# Side-chain changes in a minibinder against an archaeal CheW-like protein

The target is a CheW-like domain-containing protein from a Desulfurococcaceae archaeon, possibly a single domain of it: MSRVLATVLLGMFRGERFGYARAAVIDGLHTSFLVRPVADDLKCVEKVEGLEEIPIRIEGIGAFLLDSVCVIDRAVISGYEIPYSTVLHVARVLSGSDEYEAYIGLDLVRYWRLYLDPSTNTVRSAVGRKVRWG

The starting design is a 63-residue minibinder: MKEKYEKIFNFSDEEFEEFIEEVKEKIKKGEKLTVKQLAKLQRFLAGDEDYAERIYDFLEEFQ

Predicted complex (target, then binder):
Amino acid sequence: MSRVLATVLLGMFRGERFGYARAAVIDGLHTSFLVRPVADDLKCVEKVEGLEEIPIRIEGIGAFLLDSVCVIDRAVISGYEIPYSTVLHVARVLSGSDEYEAYIGLDLVRYWRLYLDPSTNTVRSAVGRKVRWG
Amino acid sequence: MKEKYEKIFNFSDEEFEEFIEEVKEKIKKGEKLTVKQLAKLQRFLAGDEDYAERIYDFLEEFQ
Repeated sequence: MSRVLATVLLGMFRGERFGYARAAVIDGLHTSFLVRPVADDLKCVEKVEGLEEIPIRIEGIGAFLLDSVCVIDRAVISGYEIPYSTVLHVARVLSGSDEYEAYIGLDLVRYWRLYLDPSTNTVRSAVGRKVRWG
Repeated sequence: MKEKYEKIFNFSDEEFEEFIEEVKEKIKKGEKLTVKQLAKLQRFLAGDEDYAERIYDFLEEFQ
């Protein structure tokens, strides 16, 4: 079932706005998402006509309803800057823990080419560029 | 769980090929993908590994 493979602080840029989210990489999750309060602070939420709501349950963590999207210009993970425009779904939390603010699934694992470095217990990106202050 | 994921991400090869041609045209024109197009690209990436490999090859060609 779904489980936490790693945790990481996810940096996100929208225009001149920047924000962090406590993120979990979730085994078995396909669609990545961000909780609404973080998306609102970043002012990245966009309404997309015809976008269907997606219910997601992550065993041992909670239940969520993805009802909108957030668009970011670039991301920072473990000192790697990923300069890709990225869609993160935006969730209402229906139940569960508030330990994490972002949930990274296979869509972003593949888009950002993320992998775990077991020697440093960090999430790295094969397409990201190392930043000194990241 | 496997059946659930297959239903969510069970795109036809025809749907994928139409989408890839649509994206190629946008990139050739130097235009940005729409939010819907980007979301759909990410959705294909989360699906069958063959689609993901096709997307990787495609992106490398234009970078």

The binder's second helix lies across target strand residues V71 and V87 and reaches loop residue H30. Together with the third helix, it also meets a target helix bearing D107, R110 and Y111.

All structures, and all verdicts on whether a change helps binding, are computed rather than measured. Each round alters the incumbent, the best design so far. Changed residues always belong to the binder, and their contact partners to the target.

## Round 1

E49M replaces a glutamate that forms a salt bridge with target R110. By the model, binding is about as likely, and the incumbent stays. Methionine only grazes R110, suggesting that the bridge is dispensable.

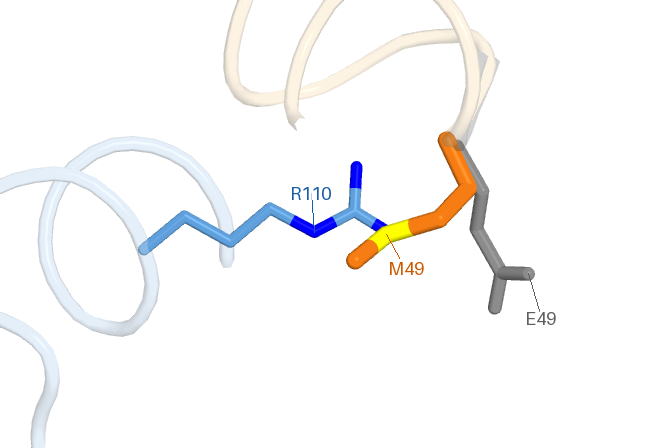
E49M beside target R110, with the old side chain gray, the new one orange and target residues blue. Here and below, any dashes link polar atoms that lie close in one sampled model; the discussion ignores those that don't recur across predictions.

## Round 2

F9I alters a loop residue resting on target H30, and L38F a second-helix residue against S85, T86, V87 and Y111. The model finds this variant less likely to bind. I9 leaves H30 and F38 loses T86; new hydrogen bonds from binder Y5 and E6 apparently do not compensate.

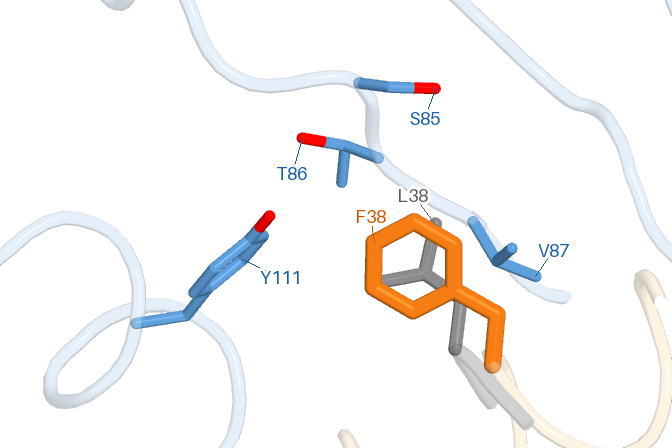
L38F with target S85, T86, V87 and Y111.

## Round 3

A52M and Y56F change third-helix residues lying against target R110; Y56 also hydrogen-bonds to its backbone and touches R113. Binding is predicted to be less likely. M52 still meets R110, but F56 retains only R113. Losing the tyrosine hydroxyl, and hence its bond, is a plausible cause.

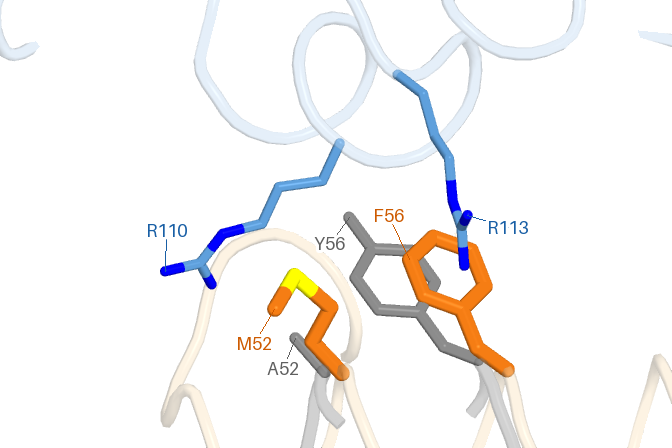
Y56F and A52M with target R110 and R113.

## Round 4

L45F, A52L and Y56W enlarge three residues surrounding target R110. This design is less likely to bind, by the model. L52 keeps its contact, F45 keeps its backbone bond but stops packing against R110, and W56 lies on Y84, R113 and V127 without tyrosine's hydrogen bond. Added bulk may disturb the fit around the arginine.

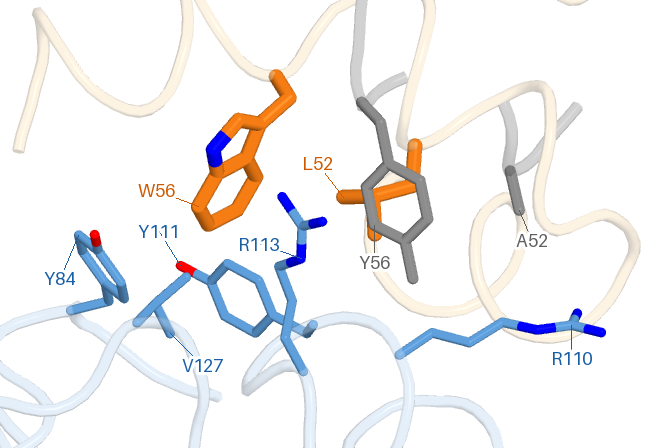
Y56W and A52L with target Y84, R110, R113 and V127.

## Round 5

Y5S, K36R and Q42L come together. Y5 has no stable partner, K36 touches target V48 and bonds to E49's backbone, and Q42 bonds to V87's backbone. The model rates binding far less likely. The binder shifts: R36 forms salt bridges with D41 and E101, while S5 and L42 lack lasting contacts. Losing the glutamine may remove an anchor.

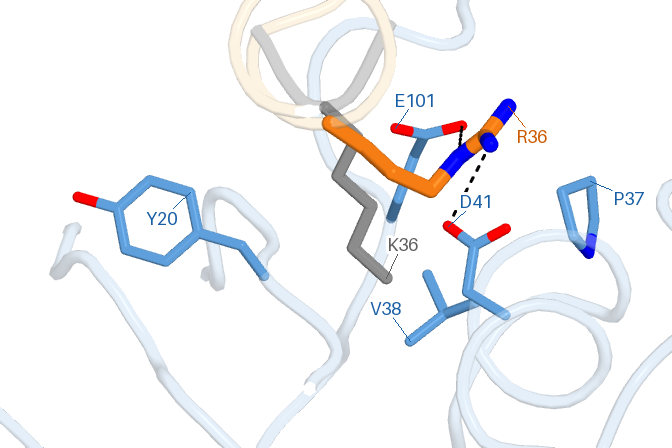
K36R with target P37, V38, D41 and E101, the old binder overlaid on the new pose.

## Round 6

L59Q replaces a third-helix leucine with no consistent target contact. The variant is more likely to bind, by the model, and becomes the incumbent. Q59 rests on Y84 and hydrogen-bonds to R113 and the backbone of Y111. In this background, the amide probably helps by reaching polar groups that leucine cannot satisfy.

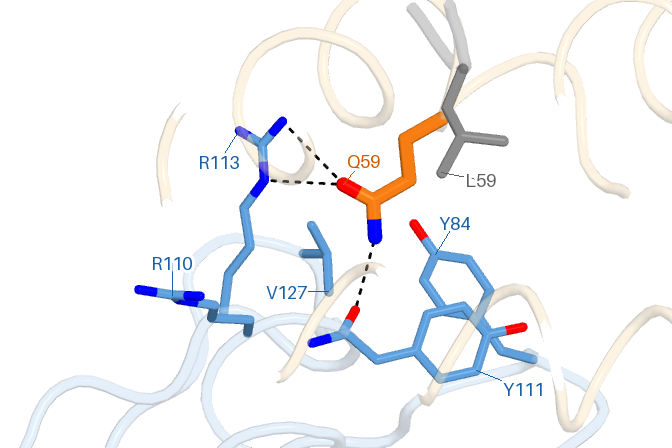
L59Q with target Y84, Y111 and R113.

## Round 7

L38P and A39L change two residues over target V87, and A52V one beside R110. Modelled binding becomes far less likely. No reliable pose emerges, so contacts cannot explain the result, although proline, lacking a backbone NH, could disrupt the second helix.

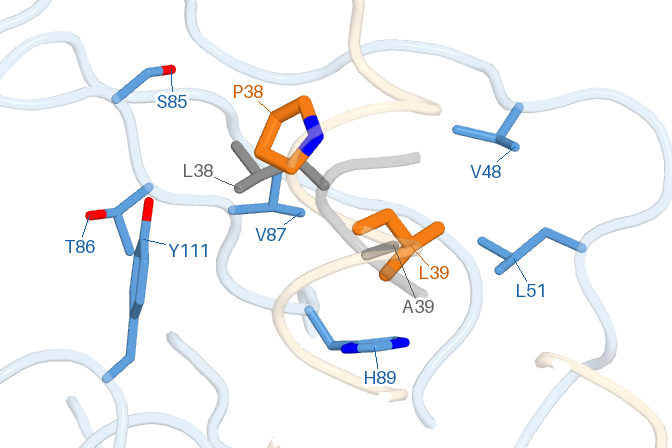
L38P and A39L with target V48, V87, H89 and Y111.

## Round 8

K36R and Q42L, at the positions bonded to the backbones of target E49 and V87, now accompany D48E, whose aspartate brushes R110. By the model, the design is far less likely to bind. R36 keeps its bond and E48 remains peripheral, whereas L42 touches V87, D107 and Y111 without hydrogen bonding. Suspicion again falls on Q42L, though it is not isolated.

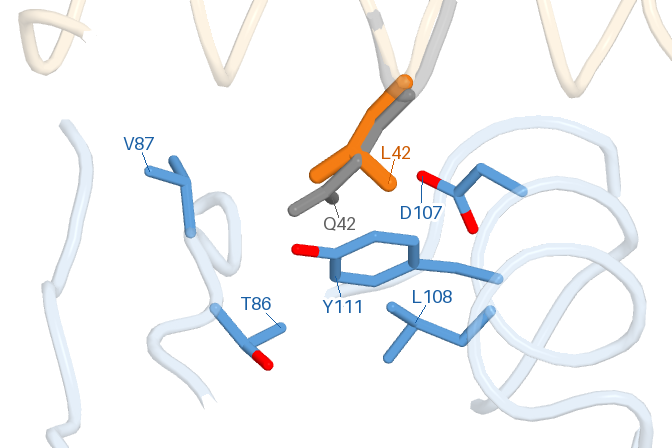
Q42L with target V87, D107 and Y111.

## Round 9

M1N replaces a methionine grazing target R57, and G47A a glycine whose backbone bonds to R110. The model judges binding more likely, and both changes are kept. Neither new residue makes substantial contact, but binder Y5 now meets R57 and binder E6 bonds to the backbones of H30 and T31. The benefit may be indirect, through a repositioned N-terminus or alanine's preference for helices.

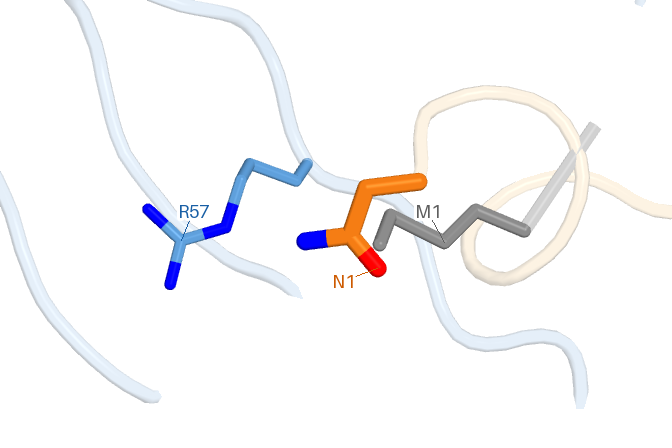
M1N with target R57.

## Round 10

V35I, A46I, D48N and Y56M are combined. V35 touches target V71, A46 sits among H30, L106 and D107, D48 brushes R110, and Y56 bonds to R110's backbone. Binding is computed to be far less likely. Without a dependable pose, crowding at position 46 and loss of the tyrosine remain conjectures.

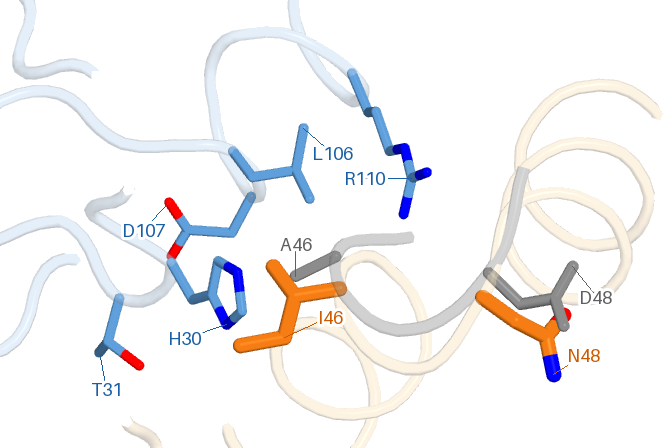
A46I and D48N with target H30, L106, D107 and R110.

## Round 11

Q42Y replaces the glutamine bonded to target V87, and A46E the alanine next to D107. The pair is far less likely to bind, by the model. The binder cannot be placed with confidence; both side chains may be too large, and D107 could repel the glutamate.

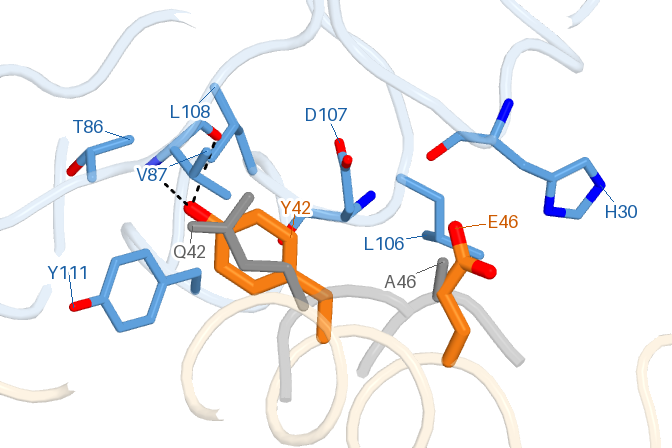
Q42Y and A46E with target H30, V87, D107 and Y111.

## Round 12

E6V, V35F and Q42N alter residues contacting target H30 and T31, V71, and V87, respectively. The prediction is that binding is far less likely. V6 loses its hydrogen bonds, and N42 keeps the V87 bond but leaves Y111. F35 spreads onto target E46 and V48, perhaps displacing binder K36, which loses its contacts. Any of these could contribute.

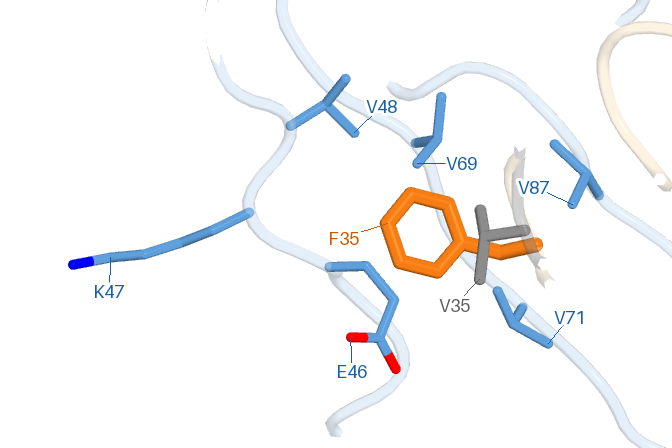
V35F with target E46, V48 and V71.

## Round 13

K2V and K4E replace N-terminal lysines without steady partners, while A39V enlarges a residue on target V87. By the model, this design is more likely to bind, and it becomes the incumbent. V2 nestles against G28, L29 and I58, E4 bonds to H30 and T31, and V39 stays on V87. Binder N1 and E3 pair backbone to backbone with target E59 and R57, a strand-like arrangement that plausibly supplies the gain.

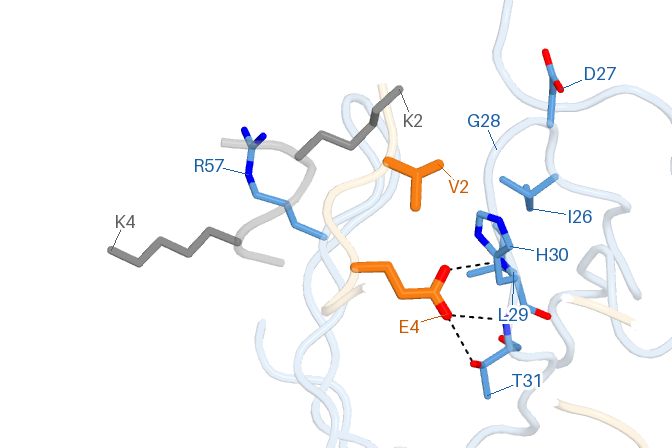
K4E and K2V with target G28, L29, H30 and T31, the old binder overlaid on the new pose.

## Round 14

E3L and E4L remove glutamates that engage target R57 and the H30–T31 loop, respectively. Predicted binding is about as likely, so neither is kept. The segment slides by two residues: L3 pairs with E59, L4 takes over binder V2's site, and binder Y5 pairs with R57. Rebuilding similar contacts probably offsets the losses.

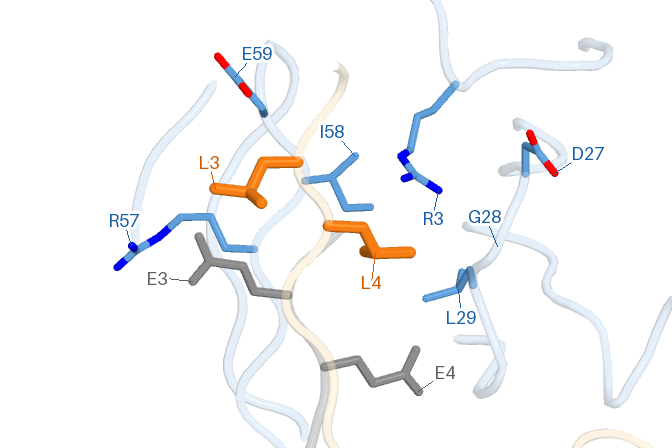
E4L and E3L with target L29, R57, I58 and E59, the old binder overlaid on the new pose.

## Round 15

N1H, I8H, F9N and L38S change residues touching target E59, I54, H30, and S85 and V87, respectively. The model finds binding less likely. H1 preserves the backbone pairing, but H8, N9 and S38 make little or no contact, suggesting a cost from lost hydrophobic packing.

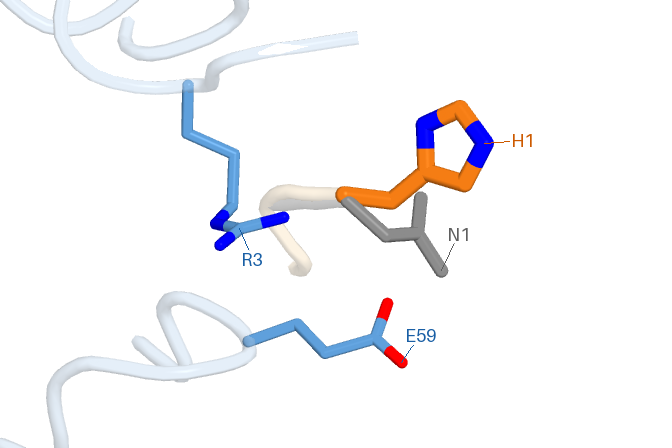
N1H with target R3 and E59.

## Round 16

I8L alters a residue on target I54, and Q59L removes the glutamine engaging Y84 and Y111. Binding is about equally likely in the model, and the incumbent stands. L8 meets E52 and I54, while L59 disengages. A regained salt bridge from binder E60 to R113 may compensate.

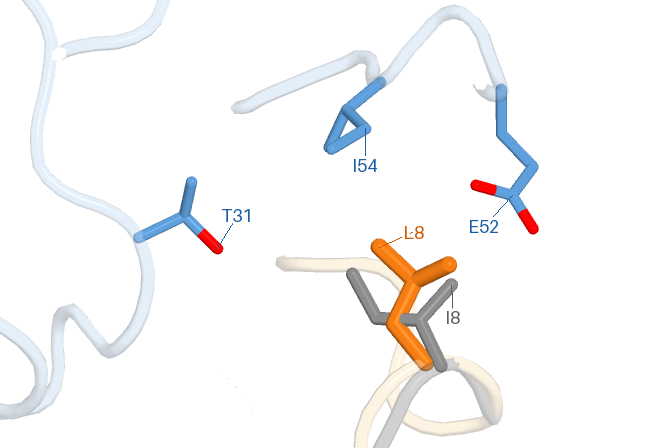
I8L with target T31, E52 and I54.

## Round 17

V35A and V39I change residues on target V71 and V87, while Q59L and Q63N change residues near Y84. The computed likelihood of binding hardly moves, and none is retained. A35, L59 and N63 make little or no contact, but I39 reaches V48, V69, V87 and H89, possibly balancing the losses.

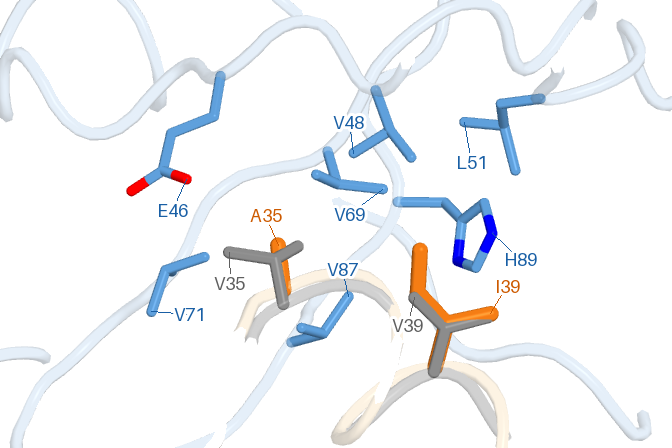
V39I and V35A with target V48, V69, V71, V87 and H89.

## Round 18

I8L is tried alone, at the position against target I54. By the model, it is about as likely to bind as the incumbent, which remains. Leucine keeps I54 and adds E52, so the two isomers appear interchangeable here.

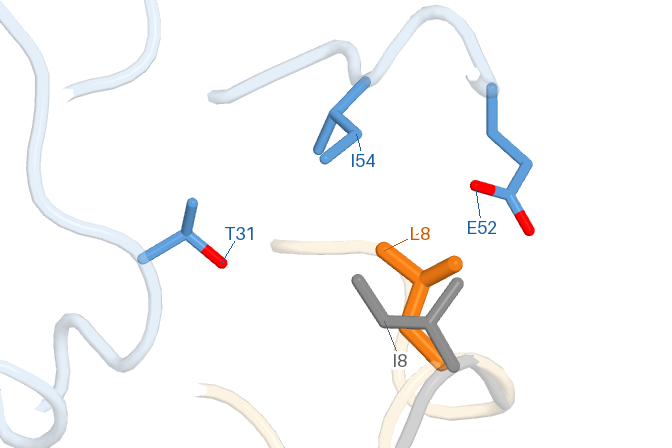
I8L beside target T31, E52 and I54.

## Round 19

Y5P, I8L, E60D and Q63N are combined. Y5 grazes target P55, I8 rests on I54, E60 has no stable partner, and Q63 brushes Y84 and S85. The model rates the design more likely to bind, and all four are kept. P5 packs against I54 and P55, L8 stays on I54, D60 hydrogen-bonds to Y84, and N63 bonds to Y111 and S85's backbone. Closer contact at both ends probably helps, though no single change can be credited.

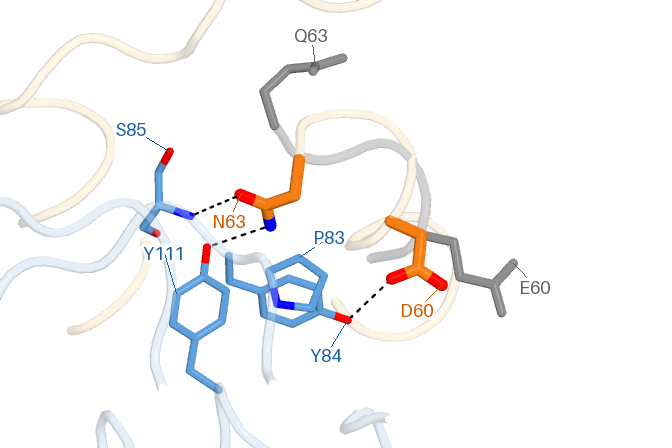
Q63N and E60D with target P83, Y84, S85 and Y111.

## What the target asks of a binder

The best design comes from round 19 and is, by the model, far more likely to bind than the start: NVEEPEKLFNFSDEEFEEFIEEVKEKIKKGEKLTVKQLVKLQRFLAADEDYAERIYDFQDEFN

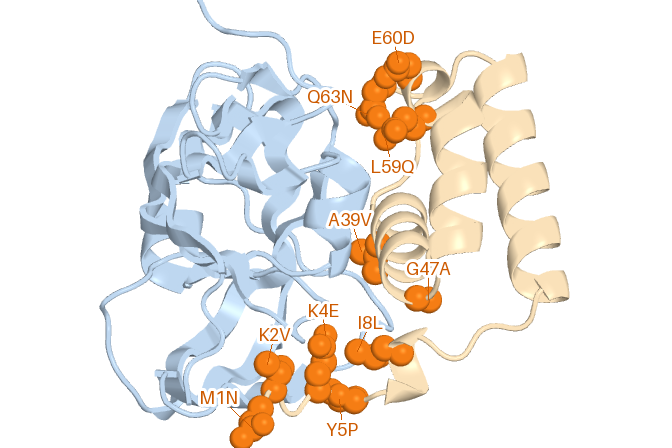
The final complex, target pale blue and binder pale orange, with side chains that differ from the start as orange spheres.

At the centre, the predictions favor aliphatic side chains at binder positions 35, 38 and 39, over target V48, V71 and V87. They also favor glutamine at 42 to bond with V87's backbone, a small alanine at 46 beside H30 and D107, and L45 and Y56 around target R110.

At the edges, they favor an N-terminus whose backbone pairs with target R57 and E59, with a hydrophobic residue against L29 and I58, a glutamate near H30 and T31, and nonpolar residues at binder positions 5, 8 and 9. Polar side chains at 59, 60 and 63 suit target Y84 and Y111, although Q59 is replaceable.

The predictions disfavor replacing binder Q42 or Y56, enlarging A46 or A52, and putting proline, serine or phenylalanine at 38. Each of these cautions rests on combined changes, so the individual costs remain inferred.